# Sequence changes in a minibinder against a Halomarina DUF7344 protein

The target was a DUF7344 domain-containing protein from Halomarina, possibly a single domain of the full protein.

Target sequence: MVTSQQVSTGEAEGAAFELMANRRRRHVLSYLRGVTGVVSVDDLASQVIARELLEGGPVDPDSVEATLRHVHLPKLDAAGLIEFDDERSEVVPTRVERVNDPFDPATFEETSA

Starting minibinder sequence: SSEEEERERRRLIKHVAYIFEGILNYKDEDVLFTRDQLKDMLKLLESIEDFVKHDEAFQIFKAKLESSIKLPGDVPKEDLKDAIEEFIKSMLK

Backbone model:
Amino acid sequence: MVTSQQVSTGEAEGAAFELMANRRRRHVLSYLRGVTGVVSVDDLASQVIARELLEGGPVDPDSVEATLRHVHLPKLDAAGLIEFDDERSEVVPTRVERVNDPFDPATFEETSA
Amino acid sequence: SSEEEERERRRLIKHVAYIFEGILNYKDEDVLFTRDQLKDMLKLLESIEDFVKHDEAFQIFKAKLESSIKLPGDVPKEDLKDAIEEFIKSMLK
């Protein structure tokens, strides 16, 4: 099954790129890299909303809260980057530093040094 | 119940305060707010106005946003910083 192995490799690269393509997921990971310990979903939503406002797009707090809980946090948990406790509405960063943000200018500056 | 309503009101007030704390603390450099960003900030304040309309820090910050929206250019964050900080302190006390 050589074809499935090559497709599997392409799917892993596509999945990693898809994981980082979403702006809200990038904001979540960016914030979590700077914190230690447990973060509530409400606090996380507040930080994502603040960052979306500063980027100048329309701000929809209900959409941020809903998609964080039902889409983004489950995806990050499944990828092993965080632990999401839905019952407690809490997030623990576990491996957030293992994913580089391809859209972060600081990543390019590090390589130039 | 009225206890659940009060808890939800306090949650909403804190949520808005933490959004503005995020705005202050994200990117320490000179940030300029566009008119659209100022309008979004005003909408956030208005979402809790019924709960806090008599709070002095809220009224000062709201008035400062309203006057800033009328200015012809982008507004430095530094111009709003004190009003935002006093608002956050008042909401979280």

Nothing here was measured at the bench; all structures and effects on binding were predicted by computation.

## 1. I to V at position 19

The first mutant changed I to V at binder position 19, and it underperformed the starting design in silico. I19, on the binder's first helix, lay against target S46, I49 and A50, and V19 reached the same residues. The list of contacts therefore did not explain the loss. Valine is one carbon shorter than isoleucine and may have filled the space less completely. The starting design remained the parent sequence, meaning the best so far and the basis for the next mutant.

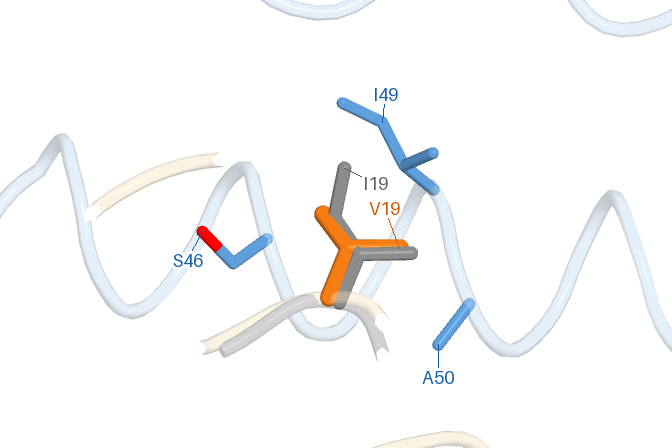
The I to V change at binder position 19, with the old side chain in gray, the new one in orange, and target S46, I49 and A50 in blue. The close-ups each come from a single predicted structure, whose polar contacts are dashed; some don't hold up in repeat predictions, and the text doesn't count them.

## 2. I to Y at position 23 and D to T at position 40

This mutant combined I to Y at position 23 with D to T at position 40, and predicted affinity fell sharply. In the parent sequence, I23 on helix 1 rested against target A50, L53 and L54, while D40 on helix 2 touched target L53 and V59. The mutant could not be placed reliably on the target, so its contacts were unknown. A bulky tyrosine may have crowded the nonpolar patch, but the effects of the two changes could not be separated. Neither was kept.

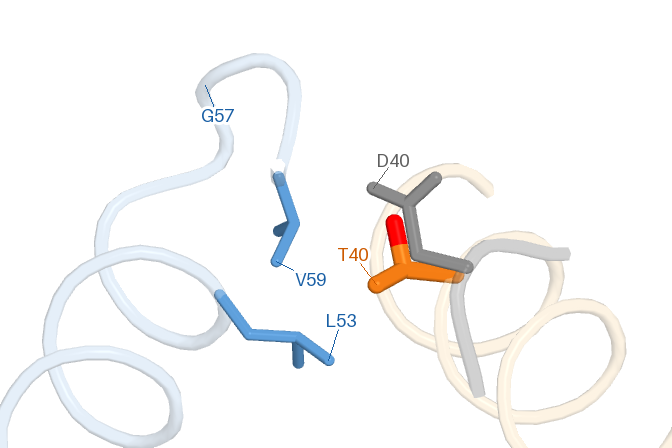
The D to T change at binder position 40, overlaid on the earlier design's pose, with target L53, G57 and V59.

## 3. H to K at position 15

Changing H to K at position 15 was predicted to improve binding. H15, on helix 1, had contacted target A45 and S46 and formed hydrogen bonds with S46 and E65. K15 made a backbone hydrogen bond with S46, lay alongside target E65 and formed a salt bridge with it. Histidine is mostly uncharged near neutral pH, whereas lysine carries a positive charge on a long, flexible chain. Pairing that charge with the glutamate was the likely source of the gain. This mutant became the parent sequence.

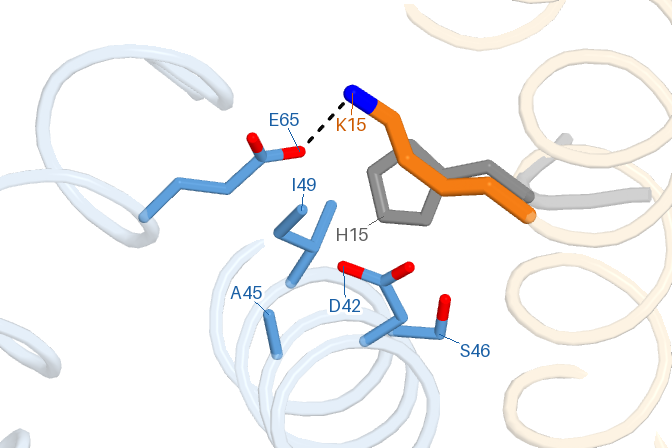
The H to K change at binder position 15, with target D42, A45, S46, I49 and E65.

## 4. L to K at position 32

With L changed to K at position 32, predicted affinity stayed about level. Neither side chain at this binder loop position made lasting contact with the target. A charge added away from the interface had no obvious partner and nothing to disrupt, which fitted the result. The parent sequence kept L32.

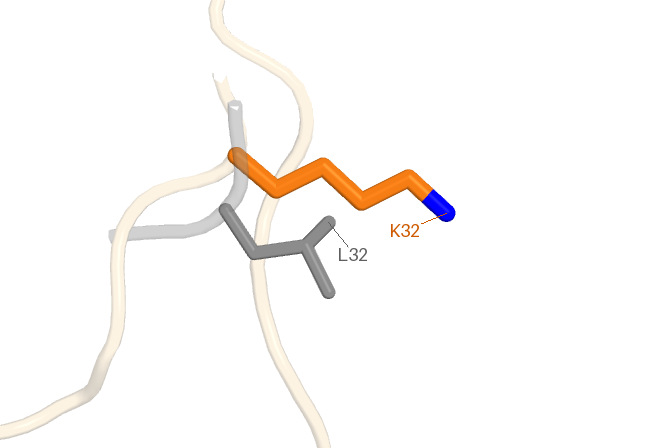
The L to K change at binder position 32, with no target residue near enough to be drawn.

## 5. F to L at position 33

The mutant with F changed to L at position 33 outperformed the parent sequence in silico. F33, in the same loop, had leaned on target L54, which the smaller L33 only grazed. Elsewhere, binder I23 picked up contact with L54 and binder Y26 gained a hydrogen bond to target E55, while binder Q37 lost its nonpolar contact with target L53.

Since position 33 itself made less contact, the benefit was probably indirect. Removing the ring may have let neighboring side chains settle more comfortably around L54. The new parent sequence carried both K15 and L33.

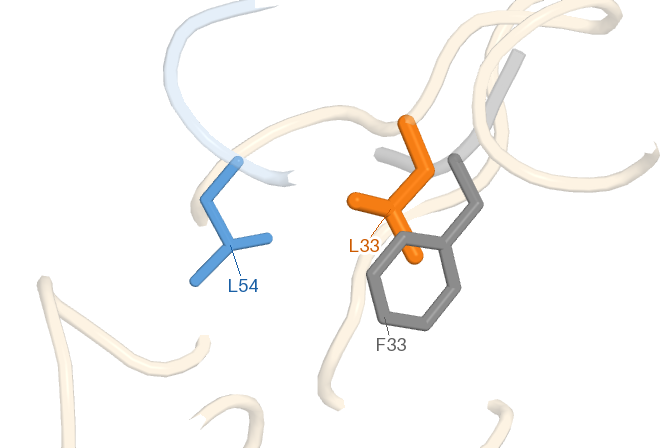
The F to L change at binder position 33, with target L54.

## 6. I to K at position 19

An I to K change at position 19 was expected to hurt binding severely. Where I19 had covered target S46, I49 and A50, the lysine mutant yielded no dependable bound arrangement. Those target residues offered no negative charge, so burying a lysine against them would probably mean stripping water from its charged tip with little in return. I19 was retained.

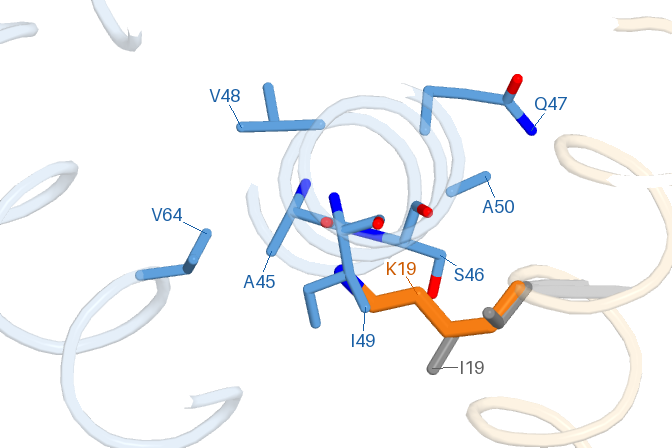
The I to K change at binder position 19, overlaid on the earlier design's pose, with target A45 through A50 and V64.

## 7. Q to R at position 37 and K to M at position 77

Together, Q to R at position 37 and K to M at position 77 were predicted to impair binding greatly. Q37, on helix 2, had hydrogen-bonded to the backbone of target L53 and L54, at the end of a target helix. R37 kept the bond to L53 but only rested against L54 and G56. On helix 4, K77 had made no persistent contact, and M77 just brushed target L54. Binder K15 also lost its backbone hydrogen bond with target S46.

The lost hydrogen bonds may have contributed, although this mutant alone could not show which change was responsible. Both were dropped.

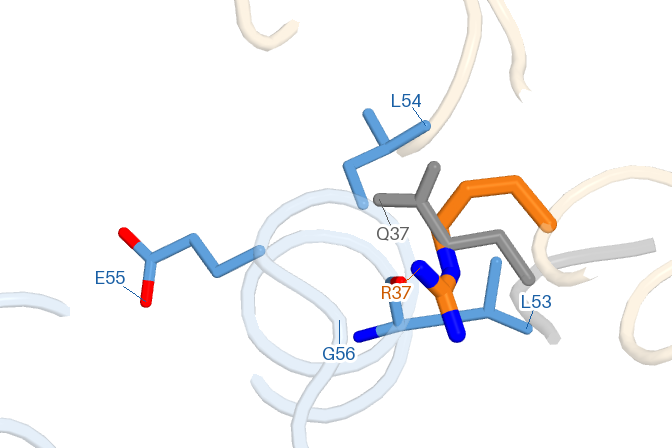
The Q to R change at binder position 37, with target L53, L54, E55 and G56.

## 8. I to S at position 19

Predicted affinity fell when I was changed to S at position 19. S19 still touched target S46 and I49 but no longer reached A50. Binder R11 gained contact with target D42 and a salt bridge with target E65, yet these did not make up the difference. Serine is small and polar, and it probably left part of the nonpolar surface uncovered. Along with the valine and lysine results, this suggested that the site needed both the size and the hydrophobic character of isoleucine. The parent sequence was unchanged.

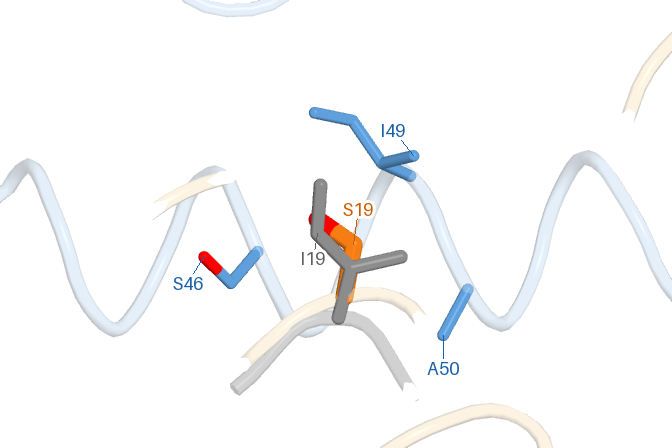
The I to S change at binder position 19, with target S46, I49 and A50.

## 9. I to K at position 23

The I to K mutant at position 23 underperformed in silico by a wide margin. I23 had sat against target A50, L53 and L54, and with lysine in its place the modelled complex was too uncertain to interpret. These target side chains are pure hydrocarbon and cannot compensate a charge. The likely problem was thus the same as for lysine at position 19, one helical turn away. The change was discarded.

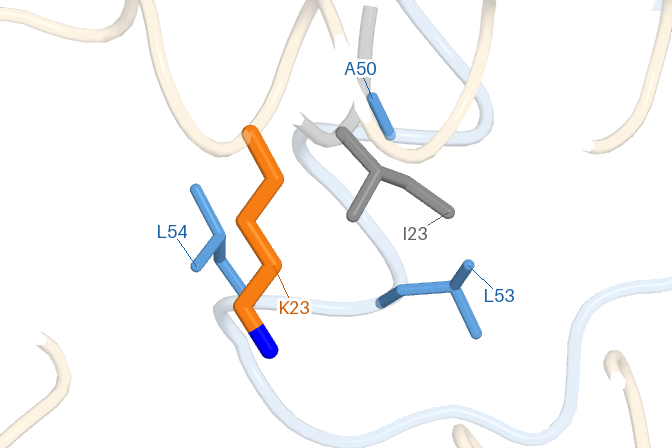
The I to K change at binder position 23, with target A50, L53 and L54.

## 10. G to H at position 22

A G to H change at position 22 brought a large drop in predicted affinity. G22, on helix 1, had only skimmed target Q47 and A50. H22 made more contact, forming a hydrogen bond with target D43 and pressing against S46 and Q47, so the contacts alone did not account for the drop. One possibility was that glycine, having no side chain, let the two helices approach closely, and the ring forced a poorer fit. G22 stayed in the parent sequence.

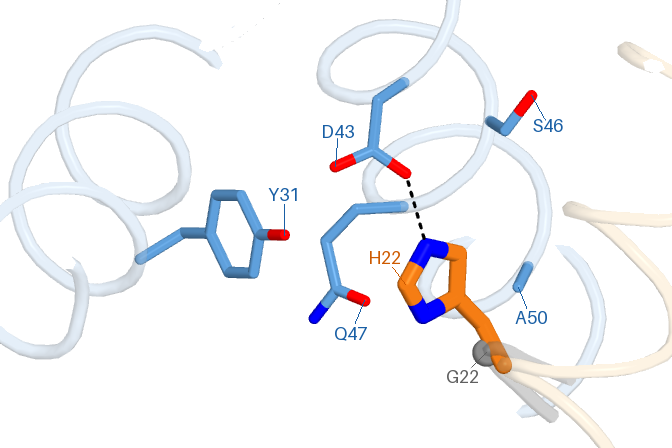
The G to H change at binder position 22, with target Y31, D43, S46, Q47 and A50.

## 11. I to V at position 23

Changing I to V at position 23 was expected to hurt binding. V23 kept contact with target A50 and L54 but lost L53. Binder D40 also lost contact with L53, and binder K15 lost its backbone hydrogen bond with target S46, while binder Q37 gained contact with target G56. Valine preserved the nonpolar chemistry, which may explain why it cost less than lysine, but it appeared too short to span the patch. The parent sequence kept I23.

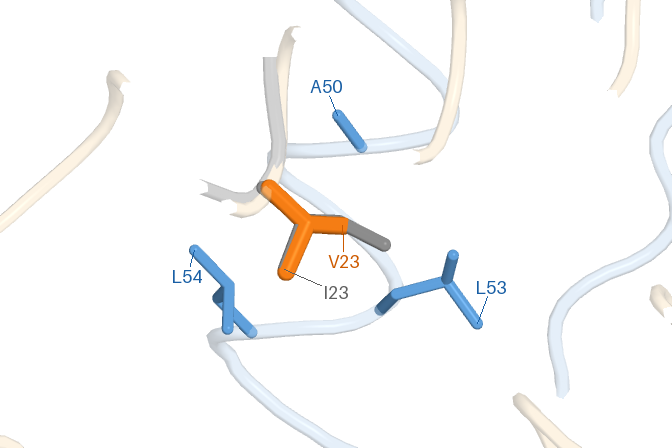
The I to V change at binder position 23, with target A50, L53 and L54.

## 12. Q to R at position 37

On its own, Q to R at position 37 was predicted to impair binding. As in mutant 7, R37 hydrogen-bonded to the backbone of target L53 and lay against L54 and G56, giving up the bond that Q37 had made to the L54 backbone. The shorter, neutral glutamine seemed better matched to the backbone groups at this helix end.

The penalty was smaller than in mutant 7, which came from the same parent sequence. This suggested that M77 had added to the loss there, although it was never tried alone. Q37 was retained.

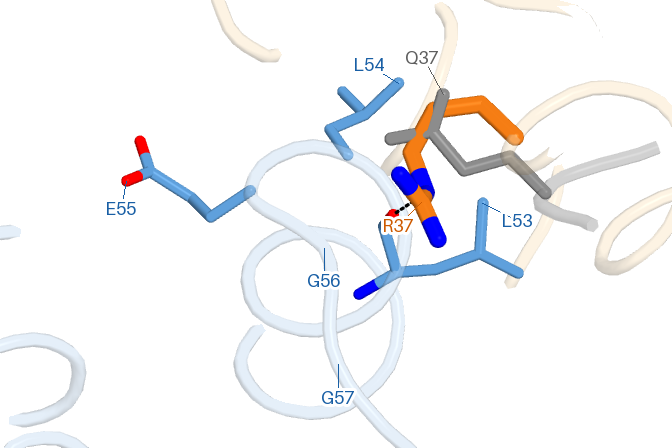
The Q to R change at binder position 37, with target L53, L54, E55, G56 and G57.

## 13. Y to L at position 18

The mutant with Y changed to L at position 18 performed about as well as the parent sequence in silico. Y18, on helix 1, had made only glancing contact with target D43, S46 and Q47. L18 rested against D43 and formed a backbone hydrogen bond with Q47. The aromatic ring therefore seemed dispensable, but the new contacts brought no clear advantage. The change was not carried forward.

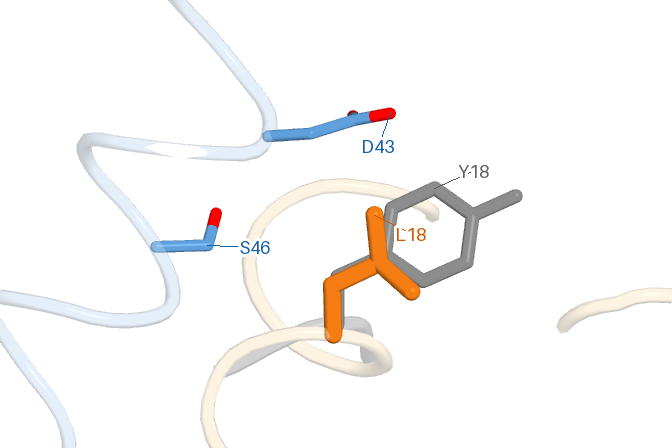
The Y to L change at binder position 18, with target D43 and S46.

## 14. Y to I at position 18 and D to Q at position 40

Predicted affinity rose when Y to I at position 18 was combined with D to Q at position 40. I18 sat firmly against target S46 and Q47, which the tyrosine had only grazed. D40 had touched target L53 and V59, whereas Q40 hydrogen-bonded to the backbone of G57 and V59 in a target loop and lay against P58. In addition, binder K14 gained a salt bridge with target D43, and binder Q37 regained contact with L53.

Glutamine is longer than aspartate and can donate hydrogen bonds, which plausibly suited the exposed loop backbone. Removing a negative charge may also have helped near an acidic target surface. Neither change was tried alone, so the credit belonged to the pair, and both entered the parent sequence.

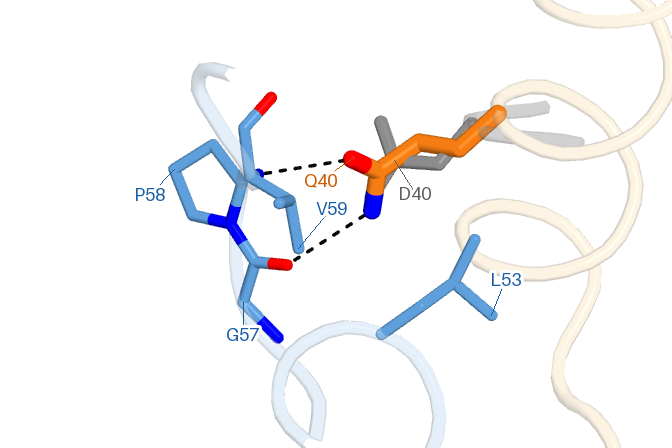
The D to Q change at binder position 40, with target L53, G57, P58 and V59.

## 15. Y to N at position 26 and V to F at position 31

Changing Y to N at position 26 along with V to F at position 31 was expected to make little difference to binding. Both positions lay in the binder loop after helix 1. Y26 had rested against target R51 and L54, while N26 kept contact with R51, added a hydrogen bond to it and let go of L54. V31 had made no consistent contact, but F31 reached L54, as did binder K27. The new contacts with L54 may have offset the loss of the tyrosine ring. The parent sequence kept Y26 and V31.

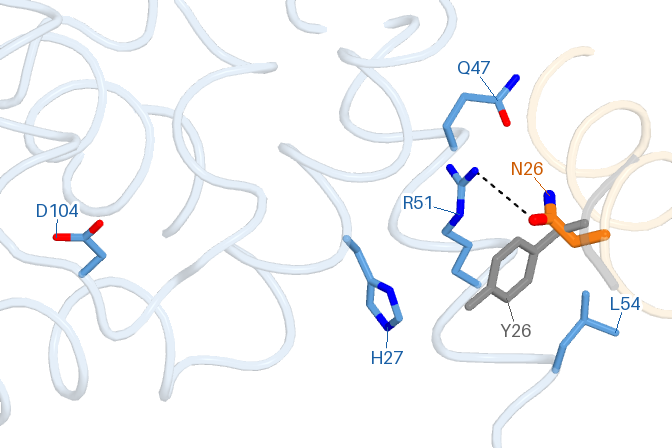
The Y to N change at binder position 26, with target H27, Q47, R51, L54 and D104.

## 16. K to H at position 15

With K changed back to H at position 15, the mutant underperformed in silico. H15 kept the backbone hydrogen bond with target S46 and added further hydrogen bonding and close contact there, but the salt bridge with target E65 disappeared. This mirrored mutant 3 in a different background and supported the inference that the charge pair was worth more than extra contact with S46. K15 was retained.

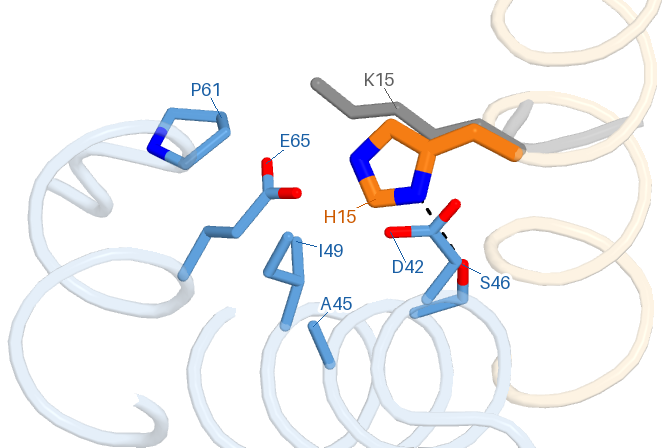
The K to H change at binder position 15, with target D42, A45, S46, I49, P61 and E65.

## The final design

Mutant 14 was the best overall. It carried H to K at position 15, Y to I at position 18, F to L at position 33 and D to Q at position 40. It far outperformed the starting design in silico, and its interface was predicted with confidence.

Final sequence: SSEEEERERRRLIKKVAIIFEGILNYKDEDVLLTRDQLKQMLKLLESIEDFVKHDEAFQIFKAKLESSIKLPGDVPKEDLKDAIEEFIKSMLK

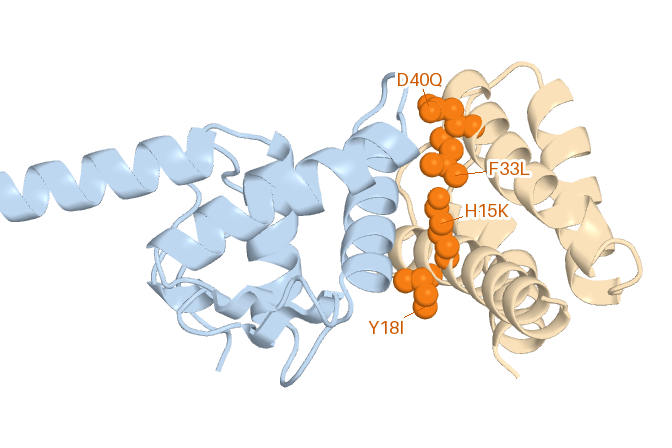
The whole final complex, with the target in pale blue, the binder in pale orange and the side chains that differ from the start as orange spheres.

## What the predictions favored against this target

The predictions favored a nonpolar core laid along the target helix from S46 to L54. Binder I19 covered target S46, I49 and A50, and binder I23 covered A50, L53 and L54, with binder M41 and Y26 adding contact at L53 and L54, respectively. Isoleucine was preferred at positions 19 and 23 over every alternative tried. Smaller residues lowered predicted affinity, and lysine lowered it greatly. Nearby, glycine was strongly favored over histidine at position 22, and leucine over phenylalanine at position 33.

At one end of this core, the models placed positive side chains opposite the target's acidic residues: binder R11 with D42, K14 with D43 and K15 with E65. Of these binder positions, only 15 was varied, and lysine was favored over histidine in both directions. Binder E21 added a hydrogen bond to target Q47.

At the other end, the predictions favored neutral amides facing the target's backbone. Binder Q37 bonded to L53 and L54, and binder Q40 to G57 and V59, although Q40 was supported only in combination with I18. Positions 18 and 32, and the pair 26 and 31, tolerated the substitutions tried. The changes to avoid, by these predictions, were a charge or a shorter side chain at position 19 or 23, a bulky ring at 22, and arginine at 37.